Interviewer: The target is a 4'-phosphopantetheinyl transferase superfamily protein from Streptococcus.

Target sequence: MNERIKAKHCQGKRFANYVDYIGTIMHSKLIILNFQSDKKEQQRLANKIILSEKNLLYHSKSYSKEFVAIIFSSEFCSVDIEYKRELSCRERKVLFDFIHNENDDVDFDNTDISNYILKIWTLKEAYSKYLQRGLYLNLSEIIVHSTNIDGKYSLGIQGYNTKEAVLLEDSDYFTSFII

Starting minibinder: QEEKKRRKSLLRRTAAIAREAFPDNPDLIAAIASAADDDDDDDDDDFDETEEELEEALEEYDSGKLSDEERQKKLILLLRDALKLWINSDSPDQ

The two are predicted to dock like this:
Amino acid sequence: MNERIKAKHCQGKRFANYVDYIGTIMHSKLIILNFQSDKKEQQRLANKIILSEKNLLYHSKSYSKEFVAIIFSSEFCSVDIEYKRELSCRERKVLFDFIHNENDDVDFDNTDISNYILKIWTLKEAYSKYLQRGLYLNLSEIIVHSTNIDGKYSLGIQGYNTKEAVLLEDSDYFTSFII
Amino acid sequence: QEEKKRRKSLLRRTAAIAREAFPDNPDLIAAIASAADDDDDDDDDDFDETEEELEEALEEYDSGKLSDEERQKKLILLLRDALKLWINSDSPDQ
């Protein structure tokens, strides 16, 4: 079921837009929420949503600024979300060196360097989370390639099986997930 | 208030470790130090989760119980957490 659920701001609440995305692939559900300036409510609602889900037993969540991404699945899954912003020259240099692999090969059309770095970061973080917390991966060891399907990327480390991640772009954030 | 002091302390400790481990990378050291100086406001909900992970990693790193190989792996986690906090900061280099 591919269904977008939009919730209007509730009366009596600050005018926050809830952005809800539902991807139905192999019984998985992705929810992205925007809490604007209410960071305390962000954690409480995210936890309530997780506790209320009774059919999809695996979950992962990620926070960035006012955004929360939560993914549910019948199998192990991971998600990472990162707020879009302009990175300074030093930020770009340090972050690029931290995440870059010389064999990375992606087709991000006309993307500036800040967005490139954030896209790669979300993809490699989602992969690192998918492999479990006990693996302390250097993100630069992860290789990312475009696939034949727009928005899907193959990630792997030499000697390990690859996994496909989906990268979603919004006006305010990037989010990547593996199911 | 106390959370901001704790974050600064954790990031300063991480910067000191990075300075020892990567003395030839002043930009990395400066990046982590810049993340410690982000005090524009109190809207850093993301750093609570990452901050707790960083604190746990630092305690383990400093415990004296890790082998040299285990300490190197923990160092990678420290750097990832510090840089994640930096990504979500309000551009302290500007």

All structures and effects on binding here are computed predictions, not measurements.

What does A31Y do in the binder's second helix?

Designer: The modelled interface deteriorates sharply. Alanine rests against target V94, whereas the tyrosine variant cannot be placed reliably on the target. The ring may be too bulky for this spot.

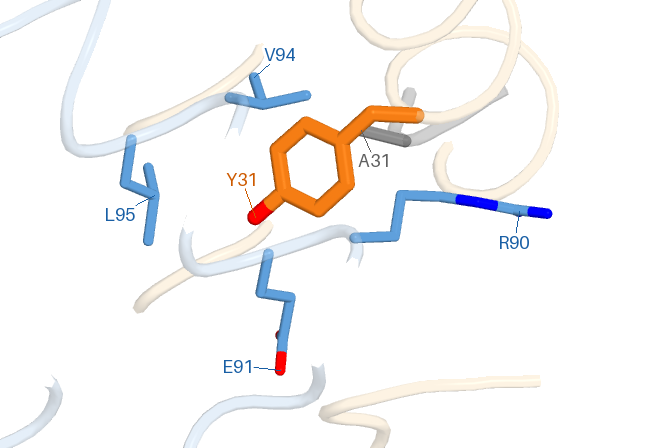
A31Y, with the old side chain gray, the new one orange and target R90, E91, V94 and L95 blue. Only one of the repeated predictions is pictured each time, with dashes for its possible hydrogen bonds; the description keeps to bonds found in a majority of the models.

Interviewer: Back on the starting design, what about E53Q in helix 3?

Designer: The modelled interface is essentially unchanged. Neither glutamate nor its neutral amide keeps contact with the target. Binder D45 gains a contact with target K40, but the substitution is not kept.

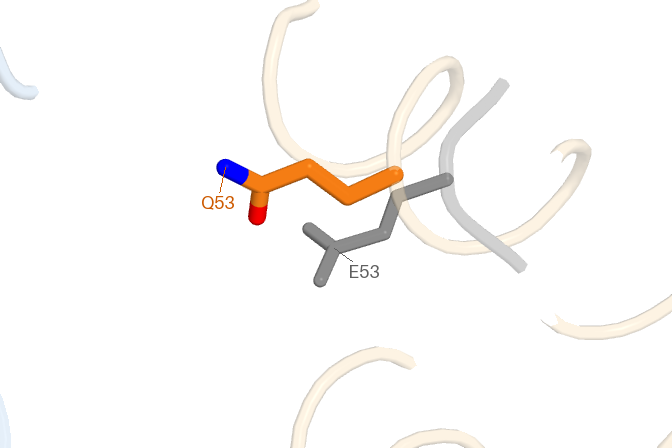
E53Q, with no target residue close enough to draw.

Interviewer: And D45A, in the same helix?

Designer: It makes little difference. The aspartate has no consistent partner in the starting design, and alanine only grazes target Q43. The start remains the current lead.

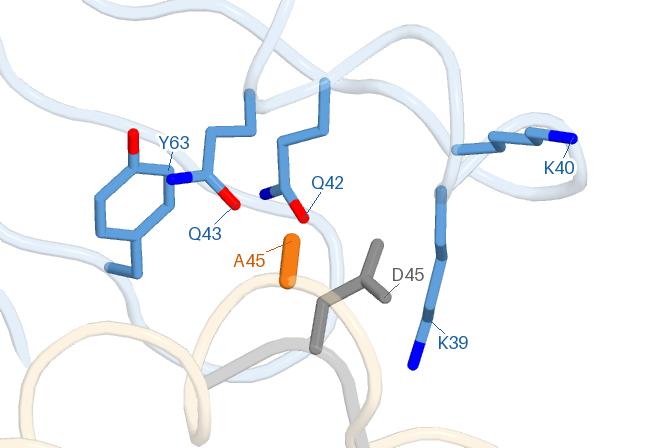
D45A beside target K39, K40, Q42, Q43 and Y63.

Interviewer: The next round combines L83F and K84Q in helix 4 with S89V in the following loop. What happens?

Designer: There is a large deterioration in the modelled interface, so all three are dropped. Binder L83 had nestled among target L95, F98 and W121, binder K84 had a salt bridge to target D80, and binder S89 brushed target K65 and R85. The variant has no dependable pose. Crowding by phenylalanine or loss of the charge could contribute, but neither is tested alone.

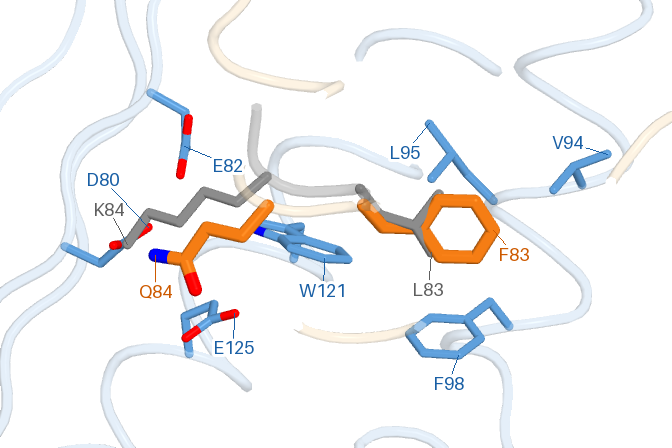
L83F and K84Q with target D80, E82, V94, L95, F98, W121 and E125.

Interviewer: How about D44E, in the loop before helix 3?

Designer: The modelled interface holds level, and the current lead stays. Neither acid settles against the target. Elsewhere, binder K74 loses its hydrogen bond to target Y136 and binder L77 its packing there, at no evident cost.

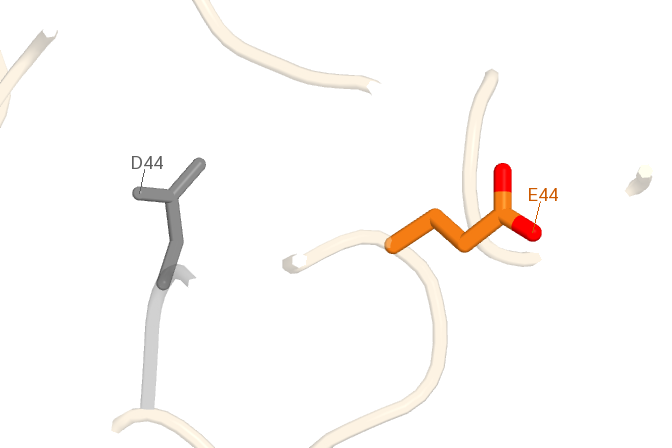
D44E, with the old binder laid onto the new pose.

Interviewer: What does S91A do in the binder's tail?

Designer: Nothing appreciable changes, and it is set aside. With or without a hydroxyl, this position has no lasting target contact. Binder K74 again loses its hydrogen bond to target Y136.

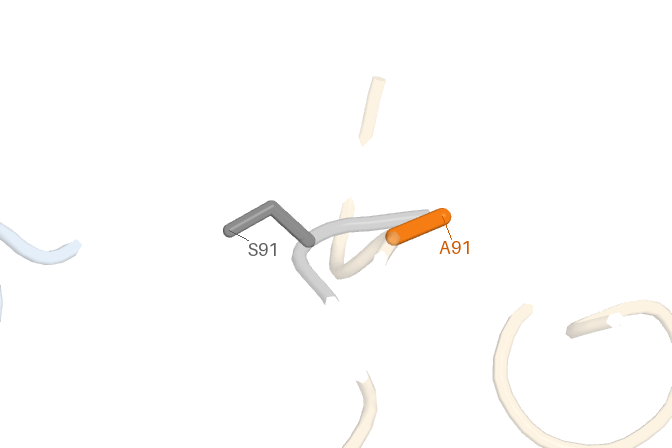
S91A, with the old binder superimposed on the new pose.

Interviewer: And S91T?

Designer: That is neutral too, so serine stays. Threonine keeps the hydroxyl and adds a methyl group, yet finds no steady partner either.

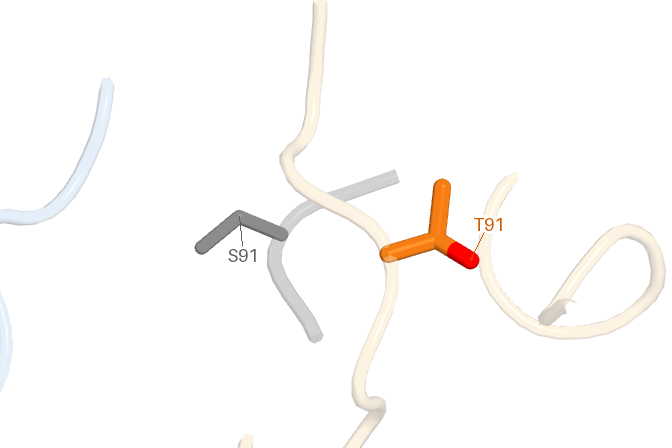
S91T, with the old binder overlaid on the new pose.

Interviewer: What comes of D44N, D46E and L79I together?

Designer: The modelled interface improves, making this the current lead. Binder positions 44 and 46 lack stable target contacts before and after, while in helix 4 isoleucine leans on target F98 as leucine did. The hydrogen bond from binder K74 and the packing from binder L77, both to target Y136, disappear. These contacts don't explain the gain, and no single substitution can take the credit.

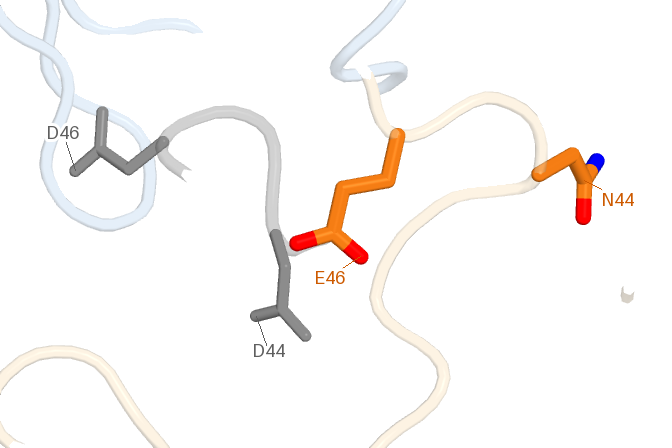
D46E and D44N, with the old binder laid onto the new pose.

Interviewer: Building on that, what about R80H in helix 4?

Designer: Again the modelled interface improves, and histidine is carried forward. Arginine lay against target F98 and L139 and hydrogen-bonded to target S128. Histidine keeps both hydrophobic neighbours but hydrogen-bonds to target E125 instead, also packing against it. Its compact ring may suit this partly polar, partly greasy site better than a long, flexible cation, even though binder L83 loses contact with target L95.

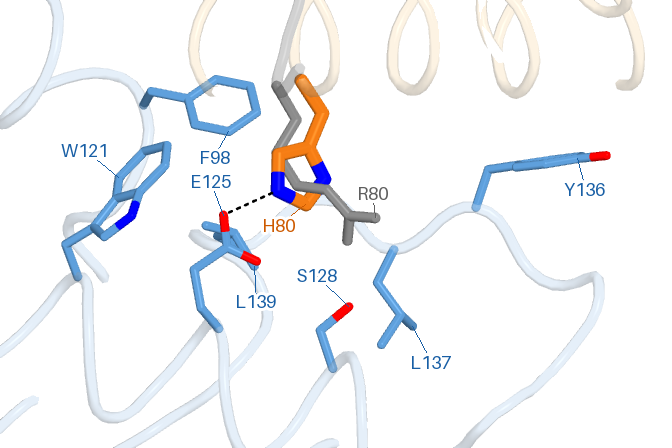
R80H among target F98, W121, E125, S128, Y136, L137 and L139.

Interviewer: How does the round with D45Q, K84Y and D93Q go?

Designer: The modelled interface deteriorates, and none is kept. In the current lead, binder D45 has a salt bridge to target K61 and a backbone hydrogen bond with target Q43. Glutamine turns these into a hydrogen bond and packing, respectively. Tyrosine at 84 retains lysine's contact with target W121 and adds target E125. Glutamine at 93 gives up a hydrogen bond to target S88 and a salt bridge to target R90.

Lost charge pairs may outweigh new contacts from binder D42 and D90 to target K39, but the three effects can't be separated.

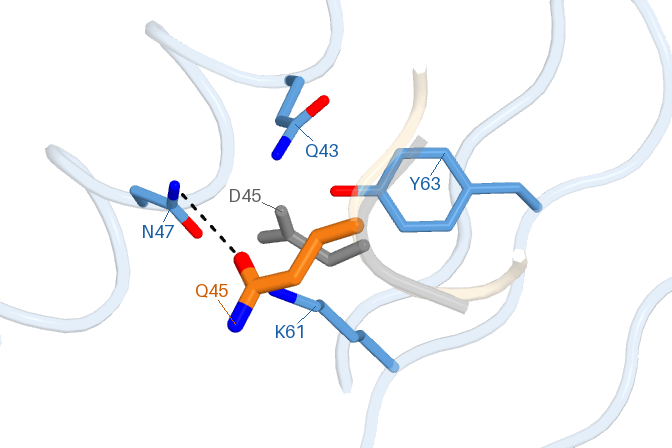
D45Q near target Q43, N47, K61 and Y63.

Interviewer: What about H80K?

Designer: With lysine the modelled interface deteriorates, so histidine stays. Lysine still touches target F98 and L139, and forms a salt bridge to target E125 in place of histidine's packing and hydrogen bond. Binder K84 even gains salt bridges to target D80 and E82, while binder W86 leaves target R90. Since both arginine and lysine trail histidine, I infer that shape matters more here than positive charge.

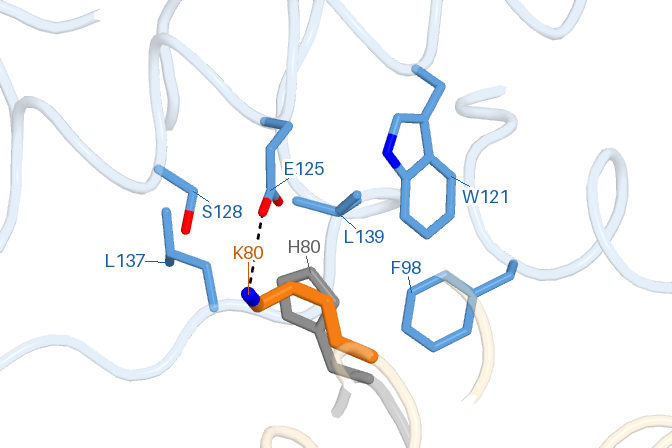
H80K among target F98, W121, E125, S128, L137 and L139.

Interviewer: Returning to helix 2, what does A31I do?

Designer: It improves the modelled interface and joins the current lead. Alanine reached only target V94, whereas isoleucine also lies against target R90 and E91. Other packing shifts too: binder L28 gains target V94, and binder L83 trades that residue for target W121. Given the tyrosine result, the site seems to have room for a medium, branched hydrophobe but not a large aromatic ring.

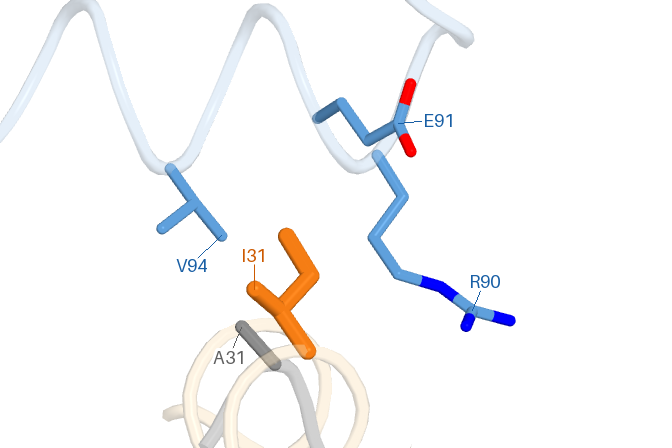
A31I beside target R90, E91 and V94.

Interviewer: And A35G, a turn further along?

Designer: Here the modelled interface deteriorates, and alanine is retained. Neither residue keeps contact with the target, so contacts offer no explanation. Glycine's flexibility may unsettle the helix.

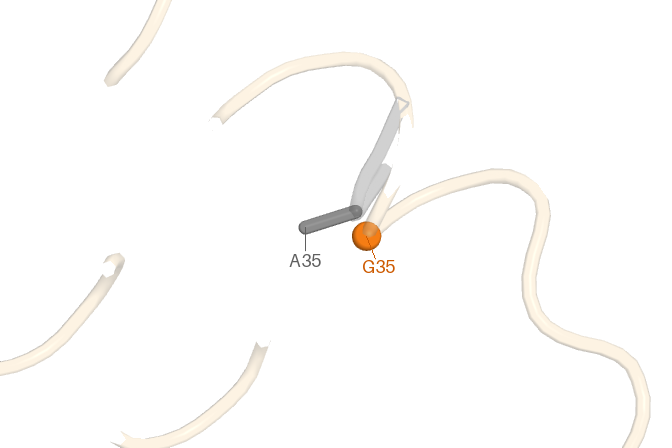
A35G, with no target residue close enough to draw.

Interviewer: What about D43V in the loop, with T50I and E53Q in helix 3?

Designer: The modelled interface stays about the same, so the current lead stands. None of the original residues had a regular target partner. Binder V43 now makes a backbone hydrogen bond with target K40, binder Q53 meets target L135, and binder I50 remains unengaged. Losses elsewhere, such as binder I76 leaving target F98, may offset the gains.

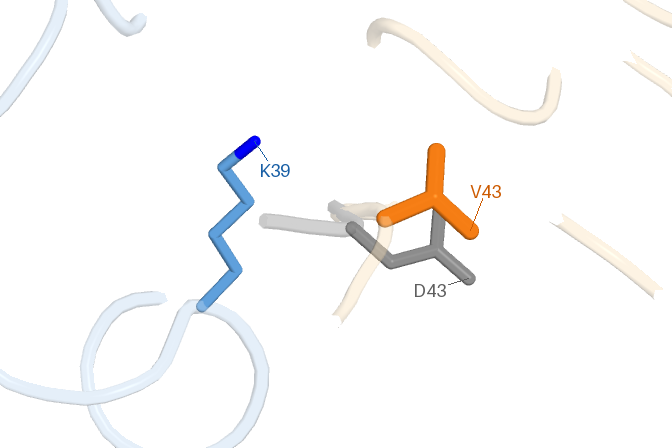
D43V near target K39.

Interviewer: How does N88D fare, at the end of helix 4?

Designer: The modelled interface deteriorates, and asparagine stays. It only skims target Y63, S64 and E82, but aspartate puts a negative charge close to that glutamate, which suggests repulsion. Binder N44 also loses its packing against target Y63, binder E46 its hydrogen bond to that tyrosine's backbone, and binder D45 its salt bridge to target K61.

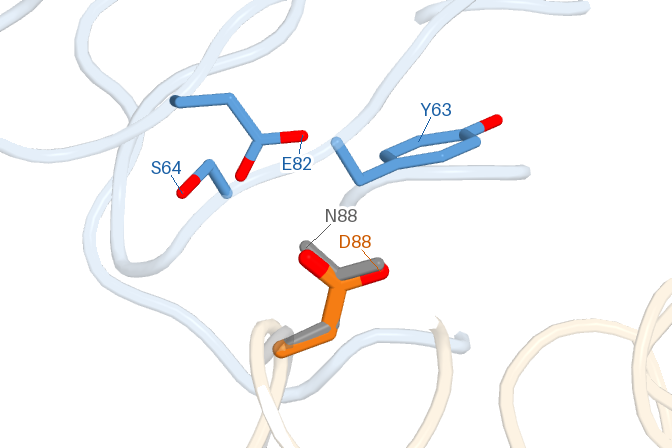
N88D beside target Y63, S64 and E82.

Interviewer: Which design is best overall?

Designer: The one carrying A31I, D44N, D46E, L79I and R80H. Its modelled interface is confidently predicted and greatly improved over the start.

Final sequence: QEEKKRRKSLLRRTAAIAREAFPDNPDLIAIIASAADDDDDDDNDEFDETEEELEEALEEYDSGKLSDEERQKKLILLIHDALKLWINSDSPDQ

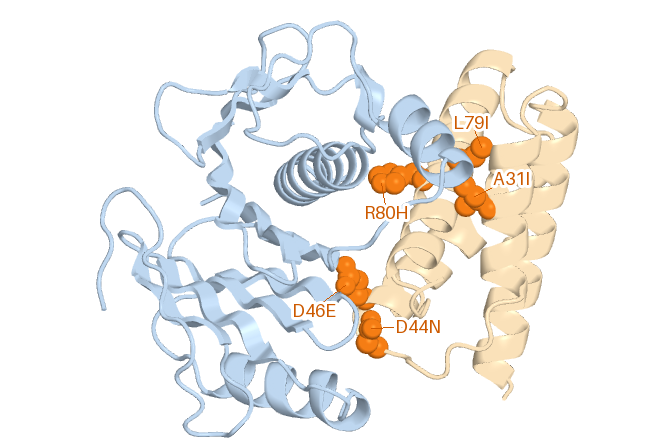
The final complex, with the target pale blue, the binder pale orange and side chains that differ from the start as orange spheres.

Interviewer: So what does this target want from a binder?

Designer: The predictions favor a hydrophobic face on helix 4. Binder I76, L77, I79, L83, W86 and I87 together cover target L95, F98, W121 and Y136. At binder position 80, they prefer histidine, hydrogen-bonded to target E125, over arginine or lysine. In helix 2, they favor isoleucine at 31, against target R90, E91 and V94.

Around that core, binder acids D27, D42, D45 and D90 pair with target R90, K39, K61 and K65, respectively, though their individual worth is not established. Binder positions 53 and 91 tolerate the modest substitutions tried. The predictions argue against tyrosine at 31, glycine at 35 and a negative charge at 88, and against combining L83F, K84Q and S89V, or D45Q, K84Y and D93Q.